Interviewer: This site on a STAS domain-containing protein from Bacteroidota sets a strand edge beside helices bearing both oily and charged side chains. How does a nanobody satisfy that mixture?

The target: MALTITRQENTFKVEGQLNTATVSNFKTHLVLMLNCLSQITIDIDKVSKIDTSGLDAIKTLYNNAKAWNKHFAIVGEGCKDIYEELRLTSV

The starting nanobody: QVQLAETGGGLVQPGGARTLSCAASESVDEIFEAGWYRQAPGKPRELVAEIDDDGNTDYGDSLKGRFTISRDNAANTVNLQMNNLAPEDTALYYCNALLQRRSVLFLYWGQGTQVTVSS

Modelled complex:
Amino acid sequence: MALTITRQENTFKVEGQLNTATVSNFKTHLVLMLNCLSQITIDIDKVSKIDTSGLDAIKTLYNNAKAWNKHFAIVGEGCKDIYEELRLTSV
Amino acid sequence: QVQLAETGGGLVQPGGARTLSCAASESVDEIFEAGWYRQAPGKPRELVAEIDDDGNTDYGDSLKGRFTISRDNAANTVNLQMNNLAPEDTALYYCNALLQRRSVLFLYWGQGTQVTVSS
């Protein structure tokens, strides 16, 4: 099992690797949740690797949250890599 | 918990000017992107202006030339200067920002400030 997502209220704990093999399920699930909820928090503390496809999926969630007037937060040690991706307008 | 606060709204005469300010409720480590949006009754929320951490700006199509977004580093705010206001500018104005505090990235919206241009 390459990626697991467990929900606690509006927080989604992600465990494993975010890569081309896992990102589709991650994105589909969390885009649906973002659409249904007023806010989501993504906890990446147990994500061991995030490649470019994983970063692009998180950027998609951010763009959707902005377009849908939703609150959005990311917590965990991988936050630095996500910050760098969001600062750059393209990767 | 960090929140965004808008100030500067109120009643203004046609042709008048207003400056809106957006500030975080707590100290933040970085503001990467911020913007102003507005929503008139019965209309969707629309972009007014946005500014990124490189200083690049973008504006709603009908608003170029009258509205200016800027960062005020001394006040640690993101400001919207609005000039030559007309009744069609009447709306609830919201700010949003992508910001960081410690190991958390936030995309947050303020509660909004009303700008009313008398007809």

Designer: Initially, CDR3 pairs with the target's strand through backbone hydrogen bonds, while acidic residues in CDR1 and CDR2 meet target K66 and R87. Numbering is sequential along each chain, not by an antibody scheme. All structures and binding effects here are predicted, not measured.

Interviewer: Each trial makes swaps in the parent, the best binder so far. What does F32W/E33M/Y108V do to affinity?

Designer: Lowers it, by prediction. In the parent, CDR1's F32 rests on target Y83, E33 bonds to target Y62 and K66, and CDR3's Y108 lies against target H71. Methionine cannot form E33's salt bridge, but with no reliable pose, the cause stays open.

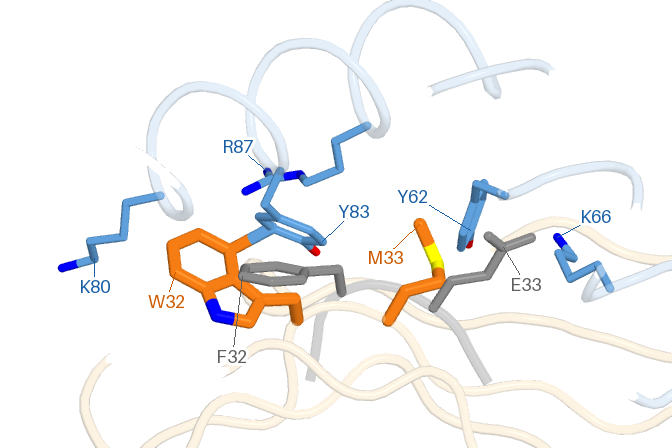
F32W/E33M near target Y62, K66 and Y83, with old side chains gray, new ones orange and target residues blue. Only one of the repeated predictions is pictured each time, with dashes for its possible hydrogen bonds; a bond that most other predictions lack is treated as absent in the text.

Interviewer: How does D53W/S103T/L105Q/Y108R bind compared with the parent?

Designer: Far more weakly, the prediction says, and its placement is uncertain. CDR2's D53 gives up the charge that pairs with target R87, and CDR3's L105, nestled against target I74 and Y83, turns polar. Burying glutamine there is plausibly costly.

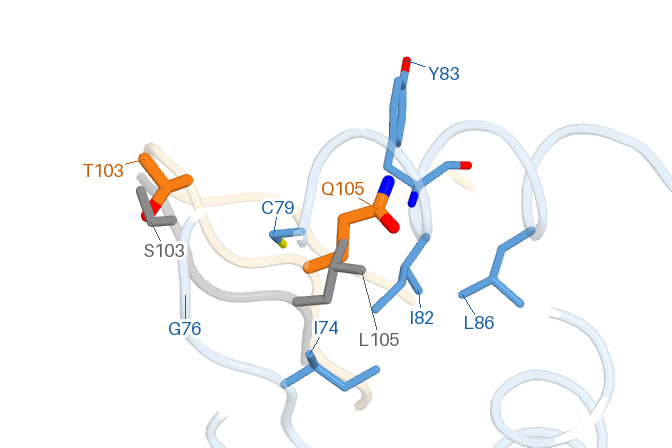
L105Q/S103T laid onto the parent's pose, near target I74, G76 and Y83.

Interviewer: What is the impact of E33N/S103R/L105I/L107F on binding strength?

Designer: Predicted strength increases greatly, making this the parent. N33 keeps the hydrogen bond to target Y62 without the salt bridge. R103 trades a backbone bond to target G76 for a salt bridge with E77. I105 stays bonded to the target strand and reaches I82, while F107 puts a larger ring against leucine's old partners, target Y62, A65, K66 and F72. Better filling may help, though the swaps share the credit.

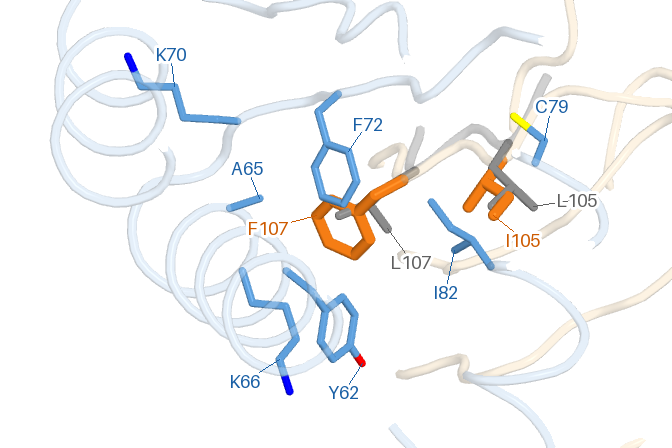
L107F/L105I beside target Y62, F72 and I82.

Interviewer: Gain, loss or no change from F32Q/D52L/I105Y/F106Q?

Designer: A large predicted loss, without a dependable pose. Glutamines replace rings that touch the target, F32 at Y83 and R87, and F106 at A73. Tyrosine may also crowd the space I105 occupies.

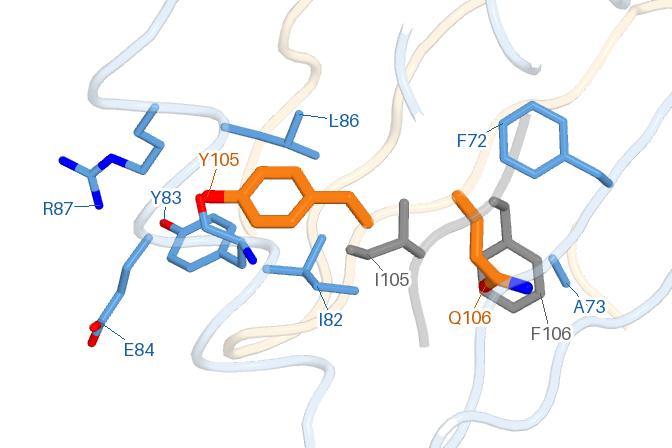
I105Y/F106Q laid onto the parent's pose, near target A73, I82 and Y83.

Interviewer: What does D53Y/I105T do to affinity?

Designer: Lowers it sharply in the model. Y53 leans on target R87, which D53 now only grazes. T105 retains the backbone bond to target I74 but loses the packing against I82 and Y83, suggesting that strand pairing needs nonpolar support.

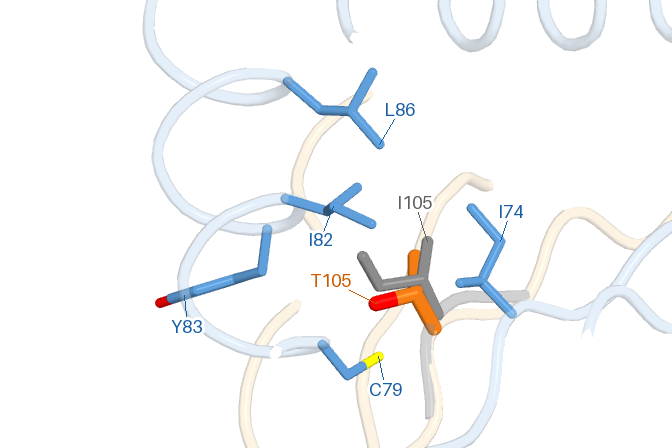
I105T beside target I74, I82 and Y83.

Interviewer: How does F32I/Q100R/V104G compare with the parent?

Designer: It is predicted to bind more tightly, and carries forward. In CDR3, R100 hydrogen-bonds to the backbone of target Y83 and L86, where glutamine simply lay against Y83. That may outweigh the packing I32 and G104 surrender, especially as binder F106 takes over contact with target V75.

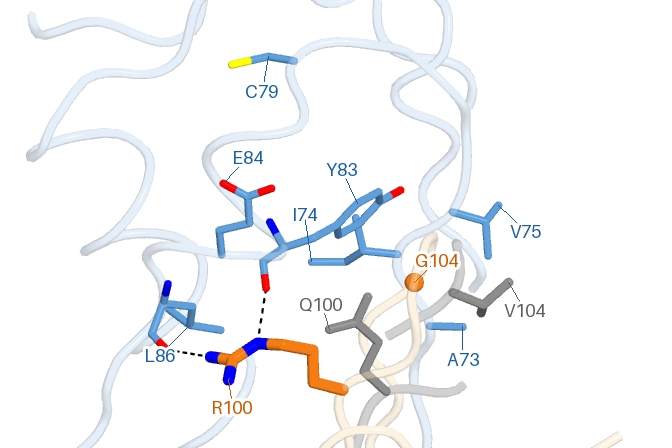
Q100R/V104G near target V75, Y83 and L86.

Interviewer: What is the impact of D53A?

Designer: Computed binding strength increases, so alanine stays. It packs against target R87, which aspartate hardly reached. Binder E30 and I32 also gain contact with target Y83, although R100 loses its bond there and R103 its packing on target E77. Perhaps shedding a poorly paired charge lets the loops settle.

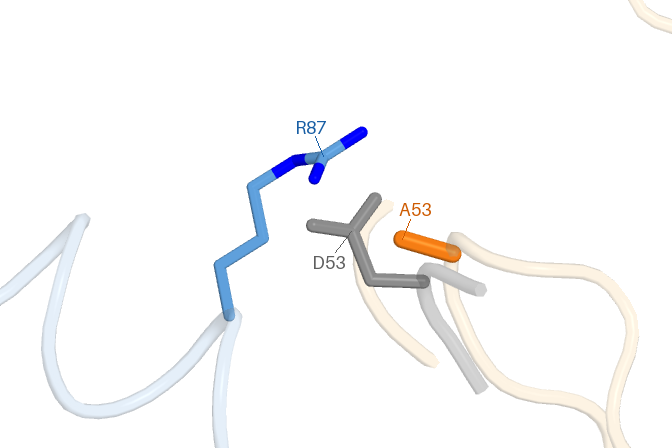
D53A beside target R87, with the old binder laid onto the new pose.

Interviewer: Gain, loss or no change from D52Y/I105F?

Designer: A predicted loss. CDR2's Y52 lacks aspartate's hydrogen bond to the backbone of target V91. F105 keeps isoleucine's contacts and adds target L86, but binder E30 and I32 stop packing on target Y83. Either ring could be shifting the fit.

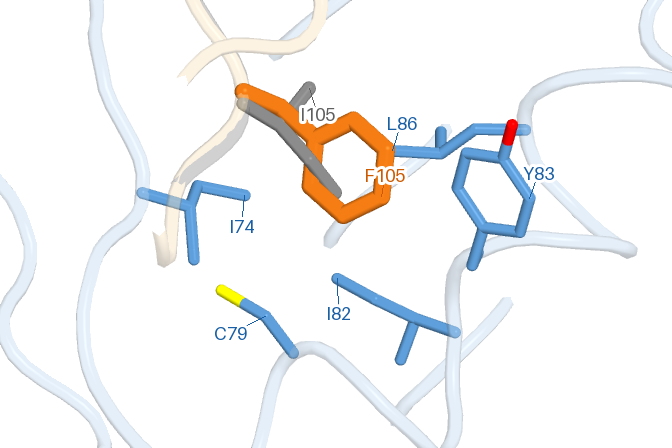
I105F among target C79, I82, Y83 and L86.

Interviewer: What does D52E/T57Q/D58G/G104R do to affinity?

Designer: Lowers it, as modelled. E52 still touches target V91 but loses the hydrogen bond, and neither Q57 nor G58 holds a steady contact. R104 adds packing on target V75, which apparently cannot offset CDR2's looser hold on the target's tail.

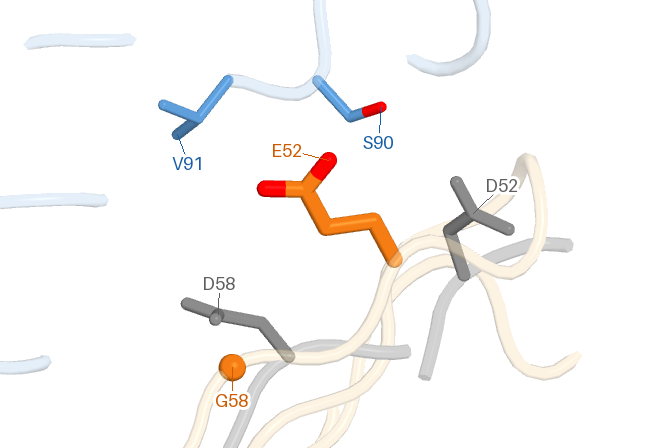
D52E/D58G near target S90 and V91.

Interviewer: How does R103K/I105D bind relative to the parent?

Designer: Far more weakly by prediction, with no trustworthy pose. R103 only brushes the target in this parent, and lysine preserves its charge. The likelier cause is aspartate replacing I105 among target C79, I82 and Y83, where a charge would lose water without finding a partner.

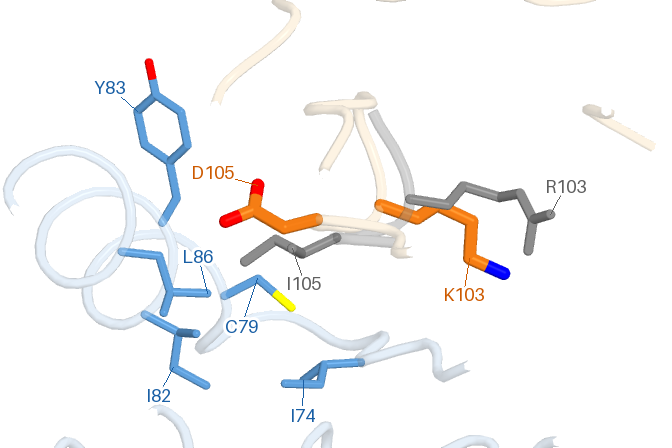
I105D/R103K laid onto the parent's pose, near target C79, I82 and Y83.

Interviewer: What is the impact of D52Y/L98E/F106K?

Designer: Predicted binding strength falls steeply, and the pose is unresolved. Besides replacing D52, this puts charges at two nonpolar CDR3 contacts: L98 against target Y62 and L86, and F106 against target A73. Both probably resist burial.

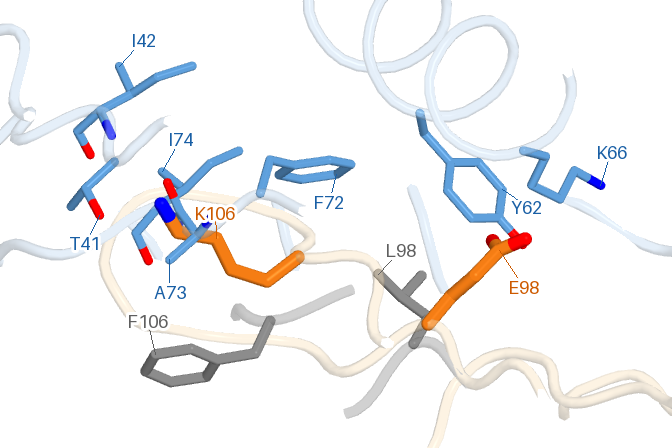
L98E/F106K laid onto the parent's pose, near target Y62 and A73.

Interviewer: Gain, loss or no change from D58K/R100Y?

Designer: A predicted gain, and a new parent. Y100 spans target K80 and Y83, where arginine packed only on Y83; a ring suits both lysine's hydrocarbon stem and another ring. K58 touches target V91 as aspartate did, and binder R103 gains a salt bridge with target D45. Neither swap is tested alone.

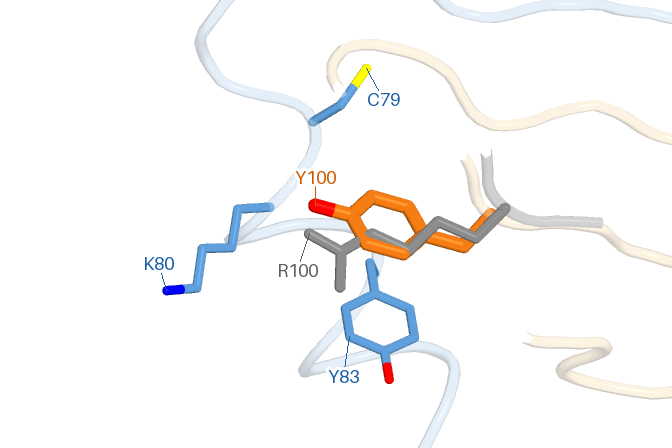
R100Y beside target K80 and Y83.

Interviewer: What does D52S/R103G/I105V do to affinity?

Designer: Nothing meaningful in the prediction, so the parent stays. S52 loses the hydrogen bond to target V91, G103 loses the salt bridge, and V105 packs only on target Y83. Both CDR3 positions keep their backbone bonds, which may explain the tolerance.

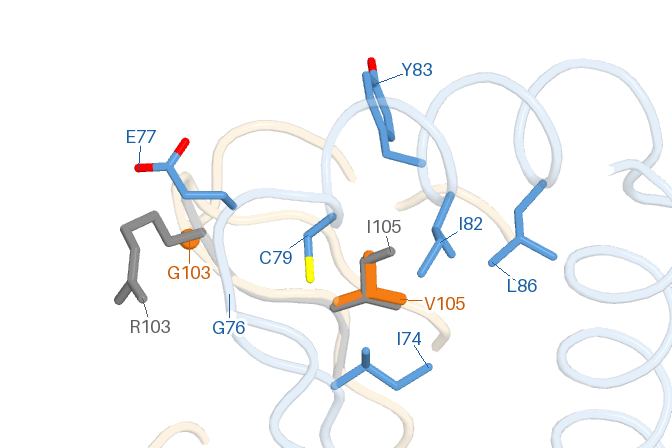
I105V/R103G near target I74, G76 and Y83.

Interviewer: How does G104L compare with the parent?

Designer: Predicted binding is about the same, and glycine remains. Leucine packs on target V75, which glycine merely skims, but that contact seems to add little.

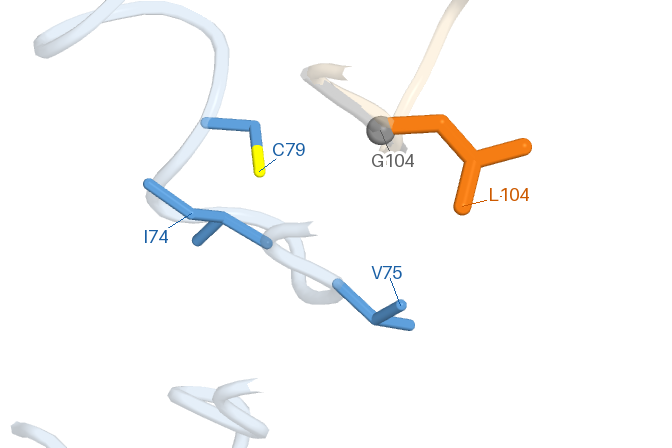
G104L beside target V75.

Interviewer: What is the impact of I51V/R103K?

Designer: Computed strength is essentially unaffected, so neither is kept. CDR2's position 51 scarcely touches target V91 either way. K103 keeps the backbone bond to target G76 and pairs with E77 instead of D45, apparently an even trade.

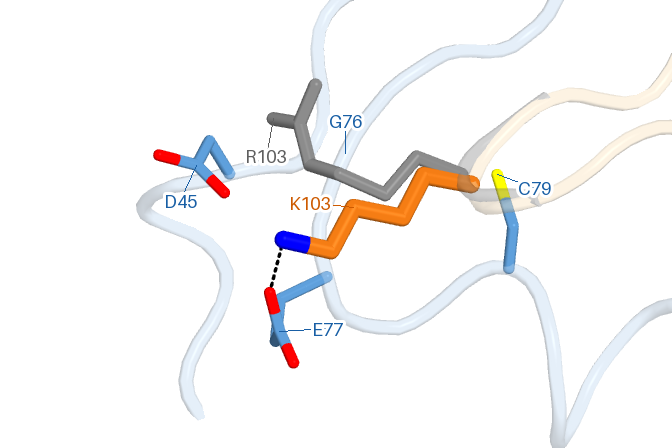
R103K near target D45, G76 and E77.

Interviewer: Gain, loss or no change from G104T/I105V?

Designer: No real predicted change, and the parent stands. T104 gains target V75. V105 keeps the strand bond and target C79 and I82, but releases Y83 and L86. A smaller side chain seems acceptable here if it stays nonpolar.

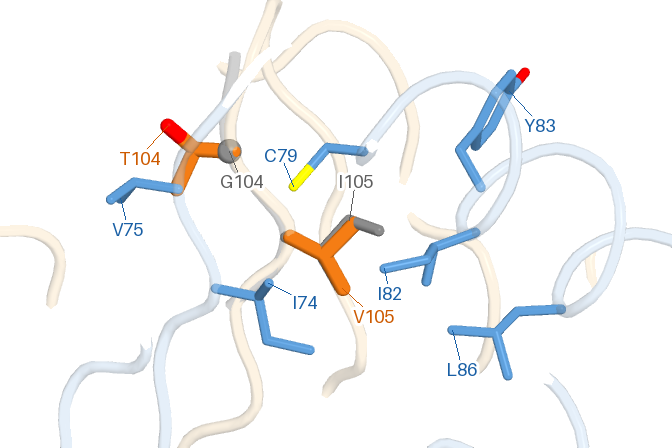
I105V/G104T near target V75, C79 and I82.

Interviewer: Which design is best overall?

Designer: The one formed by D58K/R100Y, carrying F32I/E33N/D53A/D58K/Q100Y/S103R/V104G/L105I/L107F relative to the start. Its predicted binding is far stronger, with a confidently modelled interface.

Its sequence: QVQLAETGGGLVQPGGARTLSCAASESVDEIINAGWYRQAPGKPRELVAEIDADGNTKYGDSLKGRFTISRDNAANTVNLQMNNLAPEDTALYYCNALLYRRRGIFFYWGQGTQVTVSS

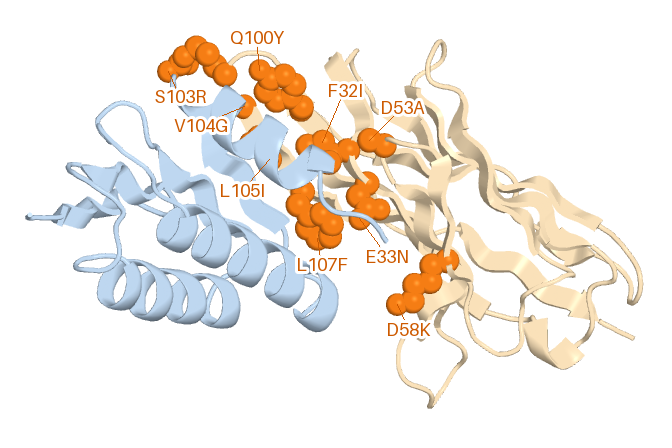
The final complex, with the target pale blue, the binder pale orange and side chains that differ from the start as orange spheres.

Interviewer: What does this target want from a binder?

Designer: The predictions favor a CDR3 whose backbone at 103, 105 and 107 pairs with target G76, I74 and F72, supported by nonpolar side chains. That means isoleucine or valine at 105, phenylalanine at 106 and 107, and leucine at 98. Around this core, the best design has tyrosine at 100 against target K80 and Y83, asparagine at 33 bonding to target Y62, and a small alanine at 53 beside target R87. Binder E30 and D54 pair with that arginine, and E50 with target K66.

The side chains at 103 and 104 appear more forgiving. Avoid polar or charged residues at 98, 105 and 106, and be wary of large rings at 52, 53 and 105, remembering that these warnings all come from swaps made in combination.